Side-chain swaps in a nanobody against an archaeal Aha1-like domain

A phenylalanine stands out in the site examined here, set on a strand between an arginine and a methionine, in a surface that also takes in a largely hydrophobic stretch of helix. The target is the Activator of Hsp90 ATPase homologue 1/2-like C-terminal domain-containing protein from a Euryarchaeota archaeon, and the binder is a nanobody (VHH). All structures are computed, and every statement about binding rests on a prediction for the interface, with nothing measured.

Target sequence: MEENILKEVARERRLTKIIDSPPDKVFNAWIDPLQLRAWWGPHDFTSREVMIEPRVGGKFSVEMEDEDGRIFPMRGVFHEFQEPSRLVFTTSVIYDPDGRPLEALNTIIFNGKEGGTEVVWAWKAIDPAPTAIVSVALMGFDKVTTDSLSRLSELMTRVSI

Starting nanobody: QVQLVESGGGLVQAGGSLRLSCAASGSILELNVMGWYRQAPGKQRELVAAIAINGVITYADSVKGRFTISRDNAKNTVYLQMNSLKPGDTAVYYCNLQLFRFGDSEHYWGQGTQVTVSS

Computed backbone of the complex, before any changes:
Amino acid sequence: MEENILKEVARERRLTKIIDSPPDKVFNAWIDPLQLRAWWGPHDFTSREVMIEPRVGGKFSVEMEDEDGRIFPMRGVFHEFQEPSRLVFTTSVIYDPDGRPLEALNTIIFNGKEGGTEVVWAWKAIDPAPTAIVSVALMGFDKVTTDSLSRLSELMTRVSI
Amino acid sequence: QVQLVESGGGLVQAGGSLRLSCAASGSILELNVMGWYRQAPGKQRELVAAIAINGVITYADSVKGRFTISRDNAKNTVYLQMNSLKPGDTAVYYCNLQLFRFGDSEHYWGQGTQVTVSS
């Protein structure tokens, strides 16, 4: 590993997934707490306390639990809420040592496609500090978004007949 | 369980150099930061340098340009090359492993190694 070369961590990403379910059903998976708790988080995690106020200015809150029972809260606020086509909301996590949150802005687009939905999840970190600790927190956030989208696709496939 | 084994401290004259190393063993989560903290008598423990699994580095301002941190990910080992040492660098130096679990973390600490810089 070259000590003089810093590896740039993704501060933003655009993910796309085709889901075999109509846009209104896929959109509802994002705003129904019972559904969201089934798919949000890394593959090894479960979500235990989900609270969603489905409106502009409404709060988003989930407590992710790992295999050891440790709780990782993720919280945010909806900035745009346009059922069934578009959501814009923040997410934040807390990292040590100073407890300052790392925040990201999420834009979710639900495009109807031949009986299914193309979901686009674009996220961008908001002014992340350029430190070793924040770089690892960004890697963790990238994993949450990537795994959650995969789990959503699996959930929607299971309800197909 | 995580164990940290440090080496390399000692006594050196001002302007001299020392190299610290620390090997971590046990169940090491992929998302981690390794680093060095120091504590002088009567002062709080402070970060010296940290290096993430992906190679991103943080230095304290007081050591920039004099200290170099590196890591060997295959061995879970972190190194601190300390050059142009000053009496103000005298402290106990602690190896630190920080394991991240998606917005939370656990810290593991070595036993500490004394670095003494004489005038």

Residues are numbered sequentially along each chain, without an antibody numbering scheme. At the start, the binder's CDR1 and CDR2 lie against target helix residues A132, S135, V136 and M139, while CDR3 reaches target F45, F72 and the charged D66, D68 and R70. Each round alters the working design, the best so far, and is judged against it.

In round 1, the L31H/G55L/D104Y variant is predicted to bind no differently from the starting design. Binder H31 keeps the leucine's contacts with target V136 and M139, and L55 finds no steady partner. Y104 gives up a salt bridge with target R70 but touches Y95 as well as F72. The pose shifts, gains and losses may cancel, and the swaps are dropped.

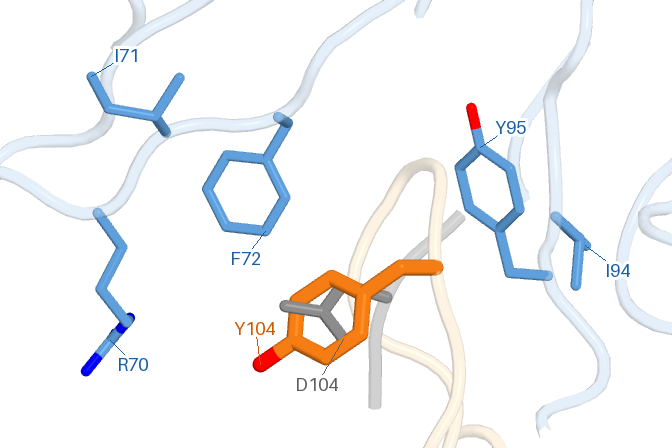
D104Y near target R70, F72 and Y95, with the old side chain gray, the new one orange and target residues blue. Each close-up shows one of several predicted models, with close polar atoms joined by dashes; a bond that most other predictions lack is treated as absent in the text.

In round 2, N32Q would seem to leave predicted affinity higher. Either side chain only grazes target V136, so direct contact does not explain the gain. The pose shifts, bringing binder L47 and T58 onto target P130 and V56 onto T131, while N54 loses its hydrogen bond to target S135. N32Q enters the working design.

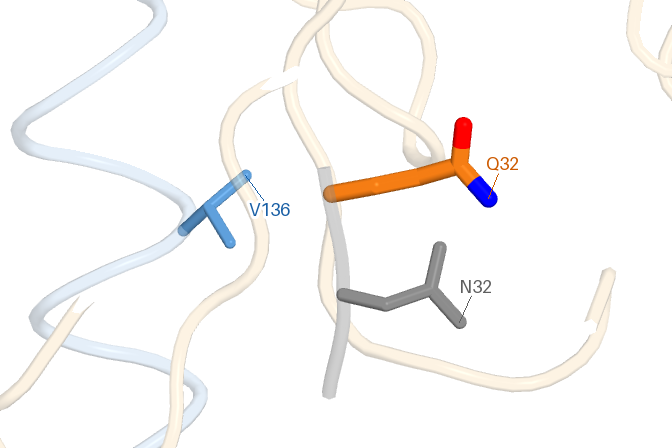
N32Q beside target V136.

Predicted affinity for the D104R variant, in round 3, falls sharply. The aspartate lies loosely by target I94, Y95 and D96, whereas the arginine rests on F72 and forms a backbone hydrogen bond with I94. The binder's recent contacts with target P130 and T131 disappear, which may outweigh the local gain.

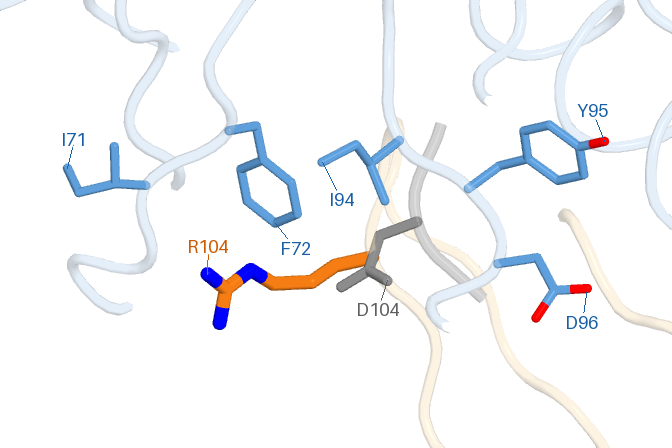
D104R with target I71, F72, I94, Y95 and D96.

The V56N/G103V/E106Y variant of round 4 will presumably bind more weakly than the working design, going by the model. In CDR3, V103 reaches target M64, F72 and M74, and Y106 meets R70. In CDR2, however, the polar N56 exchanges the valine's contacts with target A10, T131 and A132 for K7. That may be the cost, though no swap is isolated.

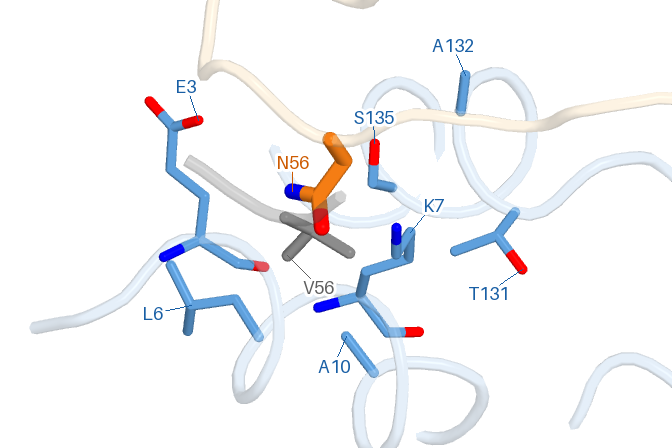
V56N among target K7, A10, T131, A132 and S135.

In round 5, Q32F/V56L/G103Y is expected to raise affinity. Where the binder's glycine offered no side chain, Y103 spreads over target M64, F72, M74, V93 and F141, a hydrophobic patch well suited to an aromatic ring. Binder D104 also regains target R70 and F72. F32 still only brushes target V136, and L56 keeps just A10. The tyrosine is the most visible change, and all three swaps are carried forward.

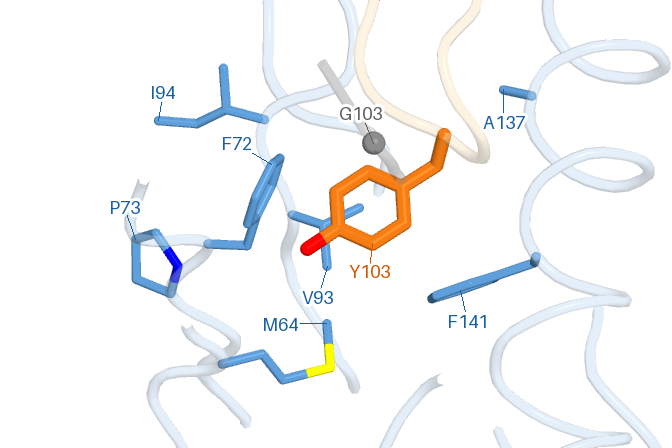
G103Y with target M64, F72, V93 and F141.

The binder bearing L31E/F102I/D104Y, in round 6, is modelled to engage the target less tightly than the working design. E31 brings a charge to a nonpolar surface and loses target V136. I102 retains target F45 and gains K143 but lets go of F72, G140 and V144. Y104 replaces the salt bridge to target R70 with a hydrogen bond. Any of these could contribute.

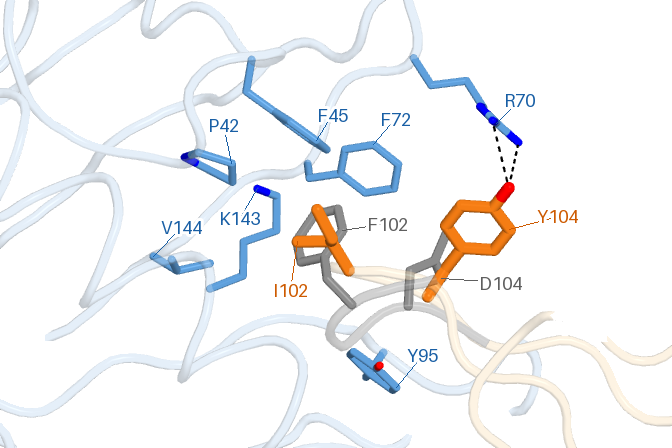
F102I and D104Y near target F45, R70, F72, K143 and V144.

Round 7 tests R101T/F102L, a variant predicted to be a weaker binder. T101 touches target F72 but cannot keep the arginine's salt bridge with D66, and binder D104 loses its own with target R70. L102 remains well surrounded, including by target F45, F72 and V144, so the lost charge pairs are a plausible cause.

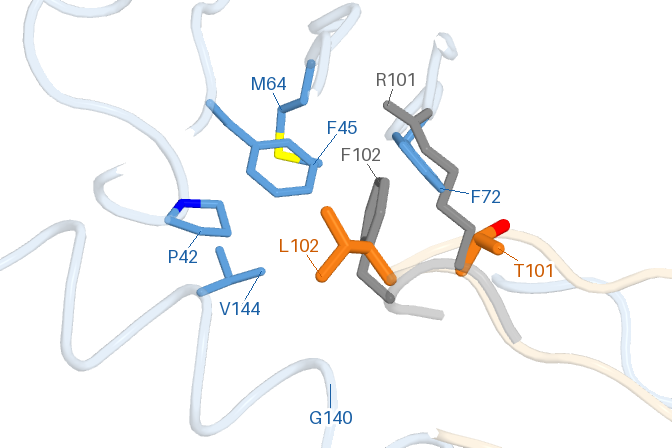
F102L and R101T with target F45, M64, F72 and V144, the old binder laid onto the new pose.

In round 8, L56F/D104V/S105Y appears to leave predicted affinity far lower. F56 touches more of the target, including P130, T131, A132 and S135, but the pose shifts and binder T58 loses its hydrogen bond to the target T131 backbone. V104 and Y105 make no steady contact, forfeiting the salt bridge to target R70 and a hydrogen bond to the Y95 backbone. The larger CDR2 side chain evidently does not compensate.

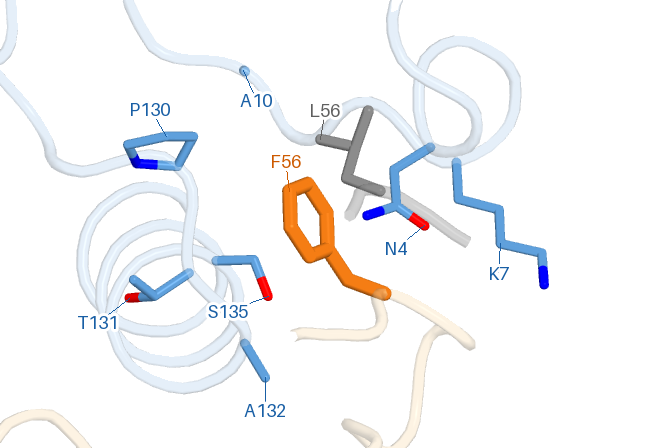
L56F with target N4, P130, T131, A132 and S135.

Predicted affinity for the L31I variant, in round 9, drops steeply. Leucine spans target V136 and M139, whereas isoleucine reaches only V136, and binder Y103 slips off target F72. The two side chains are equally large and similarly hydrophobic, so branching next to the backbone is probably what fits poorly.

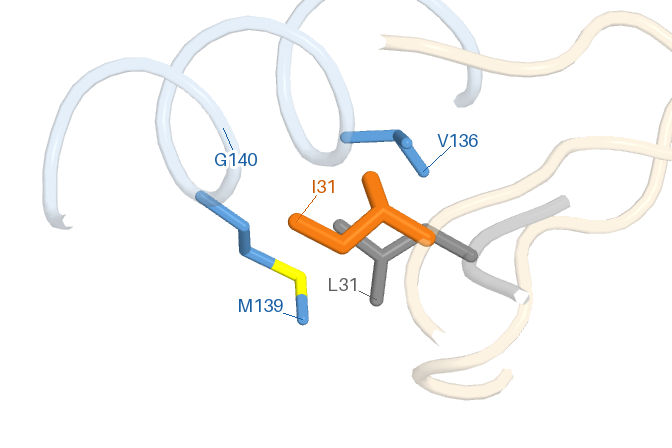
L31I against target V136, M139 and G140.

The A52V variant of round 10 is expected to show much weaker binding. The binder's alanine sits against target A132, and with valine no reliable pose emerges. The likely reading is that the helix approaches too closely to admit extra methyl groups.

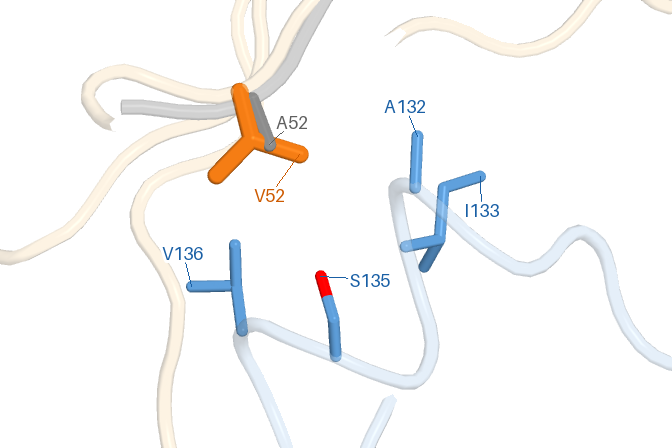
A52V with target A132, I133, S135 and V136, the variant laid onto the earlier design's pose.

In round 11, Y103G is expected to lower affinity greatly. The glycine merely skims target V93 and I94, abandoning the tyrosine's hold on M64, F72, M74 and F141, and binder L31 loses target V136. By reversing one swap from round 5 alone, this variant shows that the working design depends on the tyrosine.

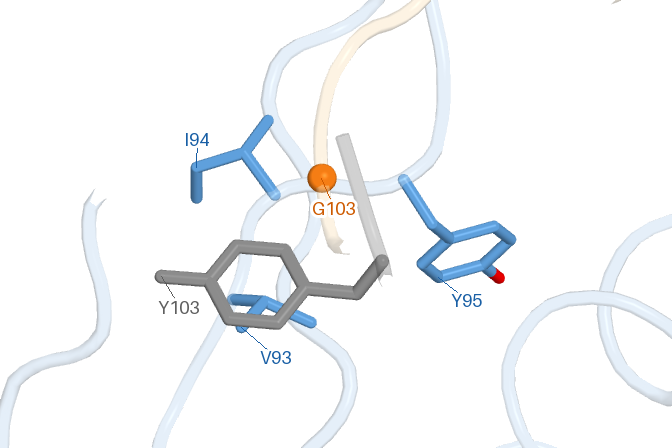
Y103G near target V93, I94 and Y95, the old binder laid onto the new pose.

The binder bearing I53L/I57H, in round 12, engages the target far less tightly in the prediction. Neither position has much contact before or after. The pose shifts, however, pulling binder L31 off target V136 and M139 and V33 off target I133. The isoleucines may help by shaping CDR2.

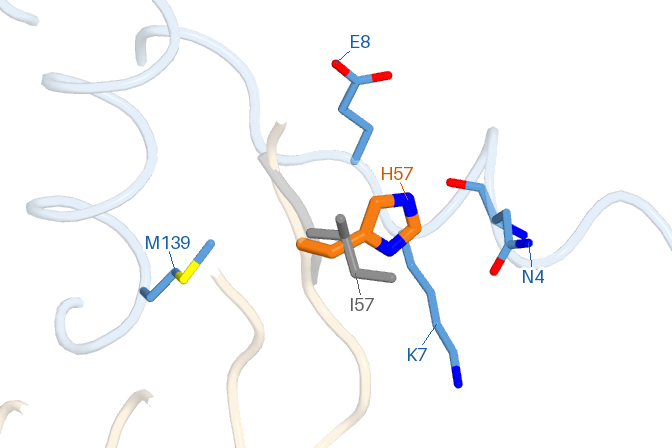
I57H with target N4, K7, E8 and M139, the old binder laid onto the new pose.

In round 13, the L31I/A50M variant is predicted to be a much weaker binder. I31 again reaches only part of the leucine's surface, this time target M139. M50 presses on target A132 and I133, which the alanine hardly approached, while binder V33 loses target I133. Because L31I alone is already costly, the methionine's effect is unclear.

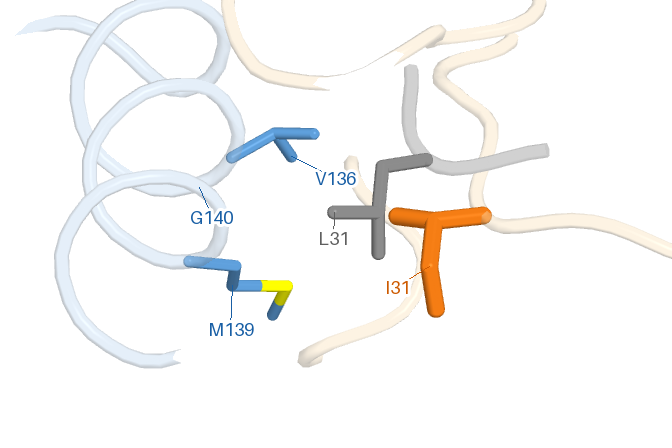
L31I with target V136, M139 and G140.

F32L, in round 14, would seem to leave computed affinity far lower. Both side chains make only glancing contact with target V136, and the one notable loss is the salt bridge between binder D104 and target R70. Direct contacts do not account for this, so position 32 may act through loop conformation.

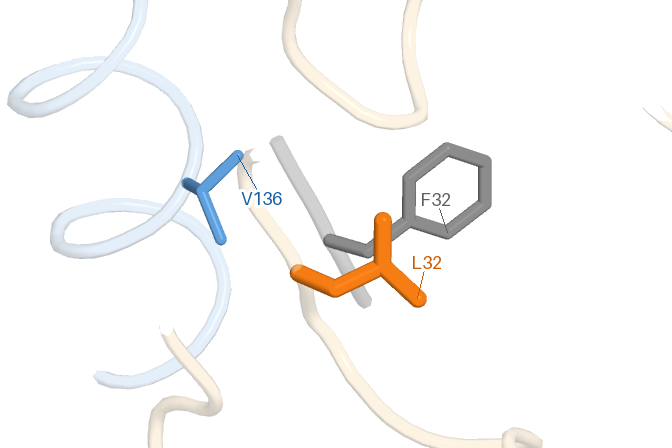
F32L beside target V136.

Predicted affinity for the F100R/Y103A variant, in round 15, goes down heavily. R100 keeps target V136 but loses A137, and A103 retains only V93 of the tyrosine's patch. The pose shifts, with binder F32 replacing L31 on target V136 and M139. Losing the tyrosine could suffice, as round 11 suggests, though a charge against this nonpolar helix is unlikely to help.

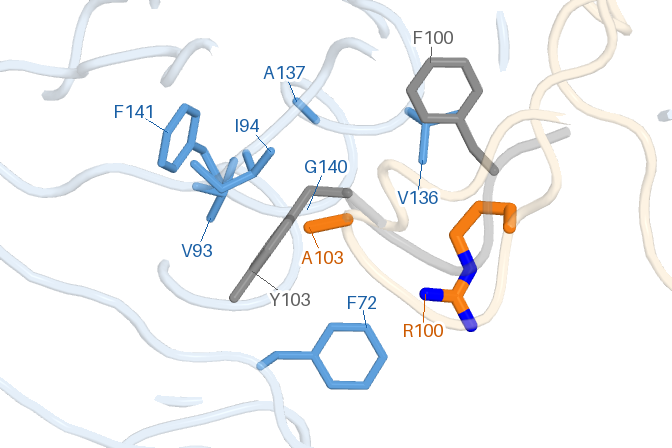
Y103A and F100R with target F72, V93, V136, A137 and F141.

The F32Y/A52I/F100L variant of round 16 is expected to bind much more weakly than the working design. The complex cannot be modelled with confidence, so there are no new contacts to read. Crowding of target A132 by binder I52 would agree with round 10, but the other swaps may share the responsibility.

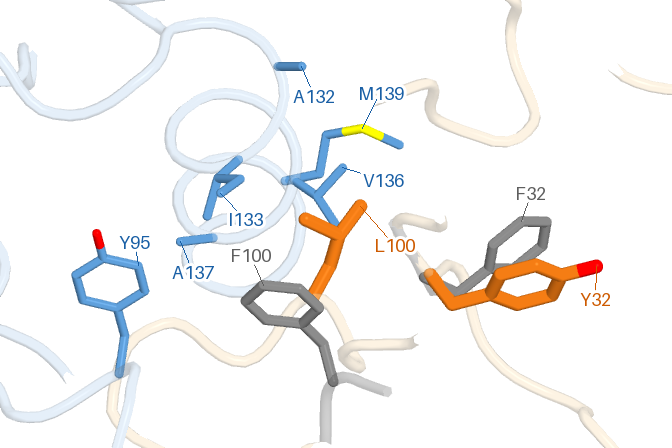
F100L and F32Y near target I133, V136, A137 and M139, the variant laid onto the earlier design's pose.

In round 17, T58I/R101H is expected to reduce affinity. I58 contacts target P130, A132 and I133 but lacks the hydroxyl with which threonine can bond to the backbone of T131 and A132. H101 lies on target F72 and gives up the D66 salt bridge, while binder Y103 loses target F72 and V93. Nonpolar contact seems a poor exchange for these polar links.

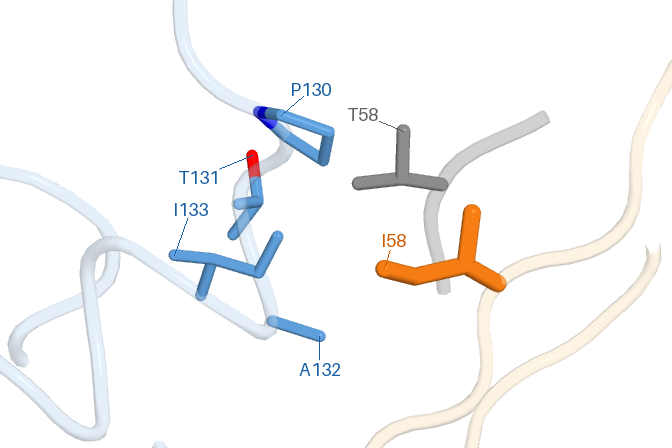
T58I with target P130, T131, A132 and I133.

The binder bearing L31F/D104R, in round 18, is predicted to engage the target more tightly than the working design. F31 covers target V136 and M139 and extends to G140, where the absence of a side chain presumably leaves room for a ring. R104 gives up the salt bridge but lies along target R70 and F72 and hydrogen-bonds to the I71 backbone. Binder L47 and T58 lose target P130. Since D104R alone fared badly in round 3, the outcome may reflect F31, the swaps adopted since, or both. The pair is kept.

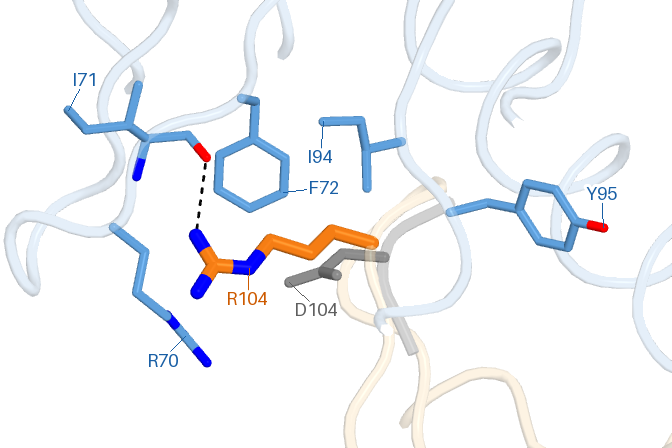
D104R with target R70, I71, F72, I94 and Y95.

This last design is the best overall, differing from the start by L31F/N32F/V56L/G103Y/D104R. Its interface is modelled with confidence, and its predicted binding is far stronger than the starting nanobody's.

Final nanobody: QVQLVESGGGLVQAGGSLRLSCAASGSILEFFVMGWYRQAPGKQRELVAAIAINGLITYADSVKGRFTISRDNAKNTVYLQMNSLKPGDTAVYYCNLQLFRFYRSEHYWGQGTQVTVSS

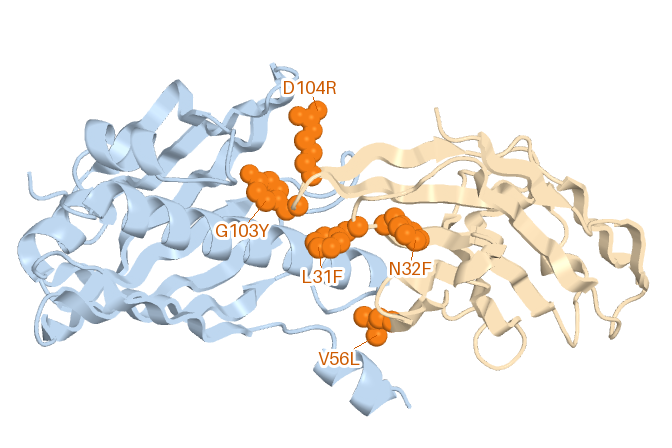
The whole final complex, with the target pale blue, the binder pale orange and side chains that differ from the start as orange spheres.

For this target, the predictions favor aromatic coverage of two hydrophobic surfaces. The clearest case is tyrosine at binder position 103, over target M64, F72, M74 and V93. Along the helix, they favor phenylalanine or leucine at binder 31 against target V136 and M139, and retention of binder F100 and F102, although these two were only replaced alongside other swaps. Binder 52 should stay small opposite target A132, and phenylalanine is preferred to leucine at binder 32 despite its slight contact.

Around these surfaces, the favored designs keep binder R101 paired with target D66, and binder T58 and S105 hydrogen-bonded to the target backbone. Binder 104 depends on context, with aspartate or arginine serving in different designs. The predictions argue against isoleucine at binder 31, branched side chains at 52, a very small residue at 103, and swaps that add local contact while pulling the rest of the binder off the helix.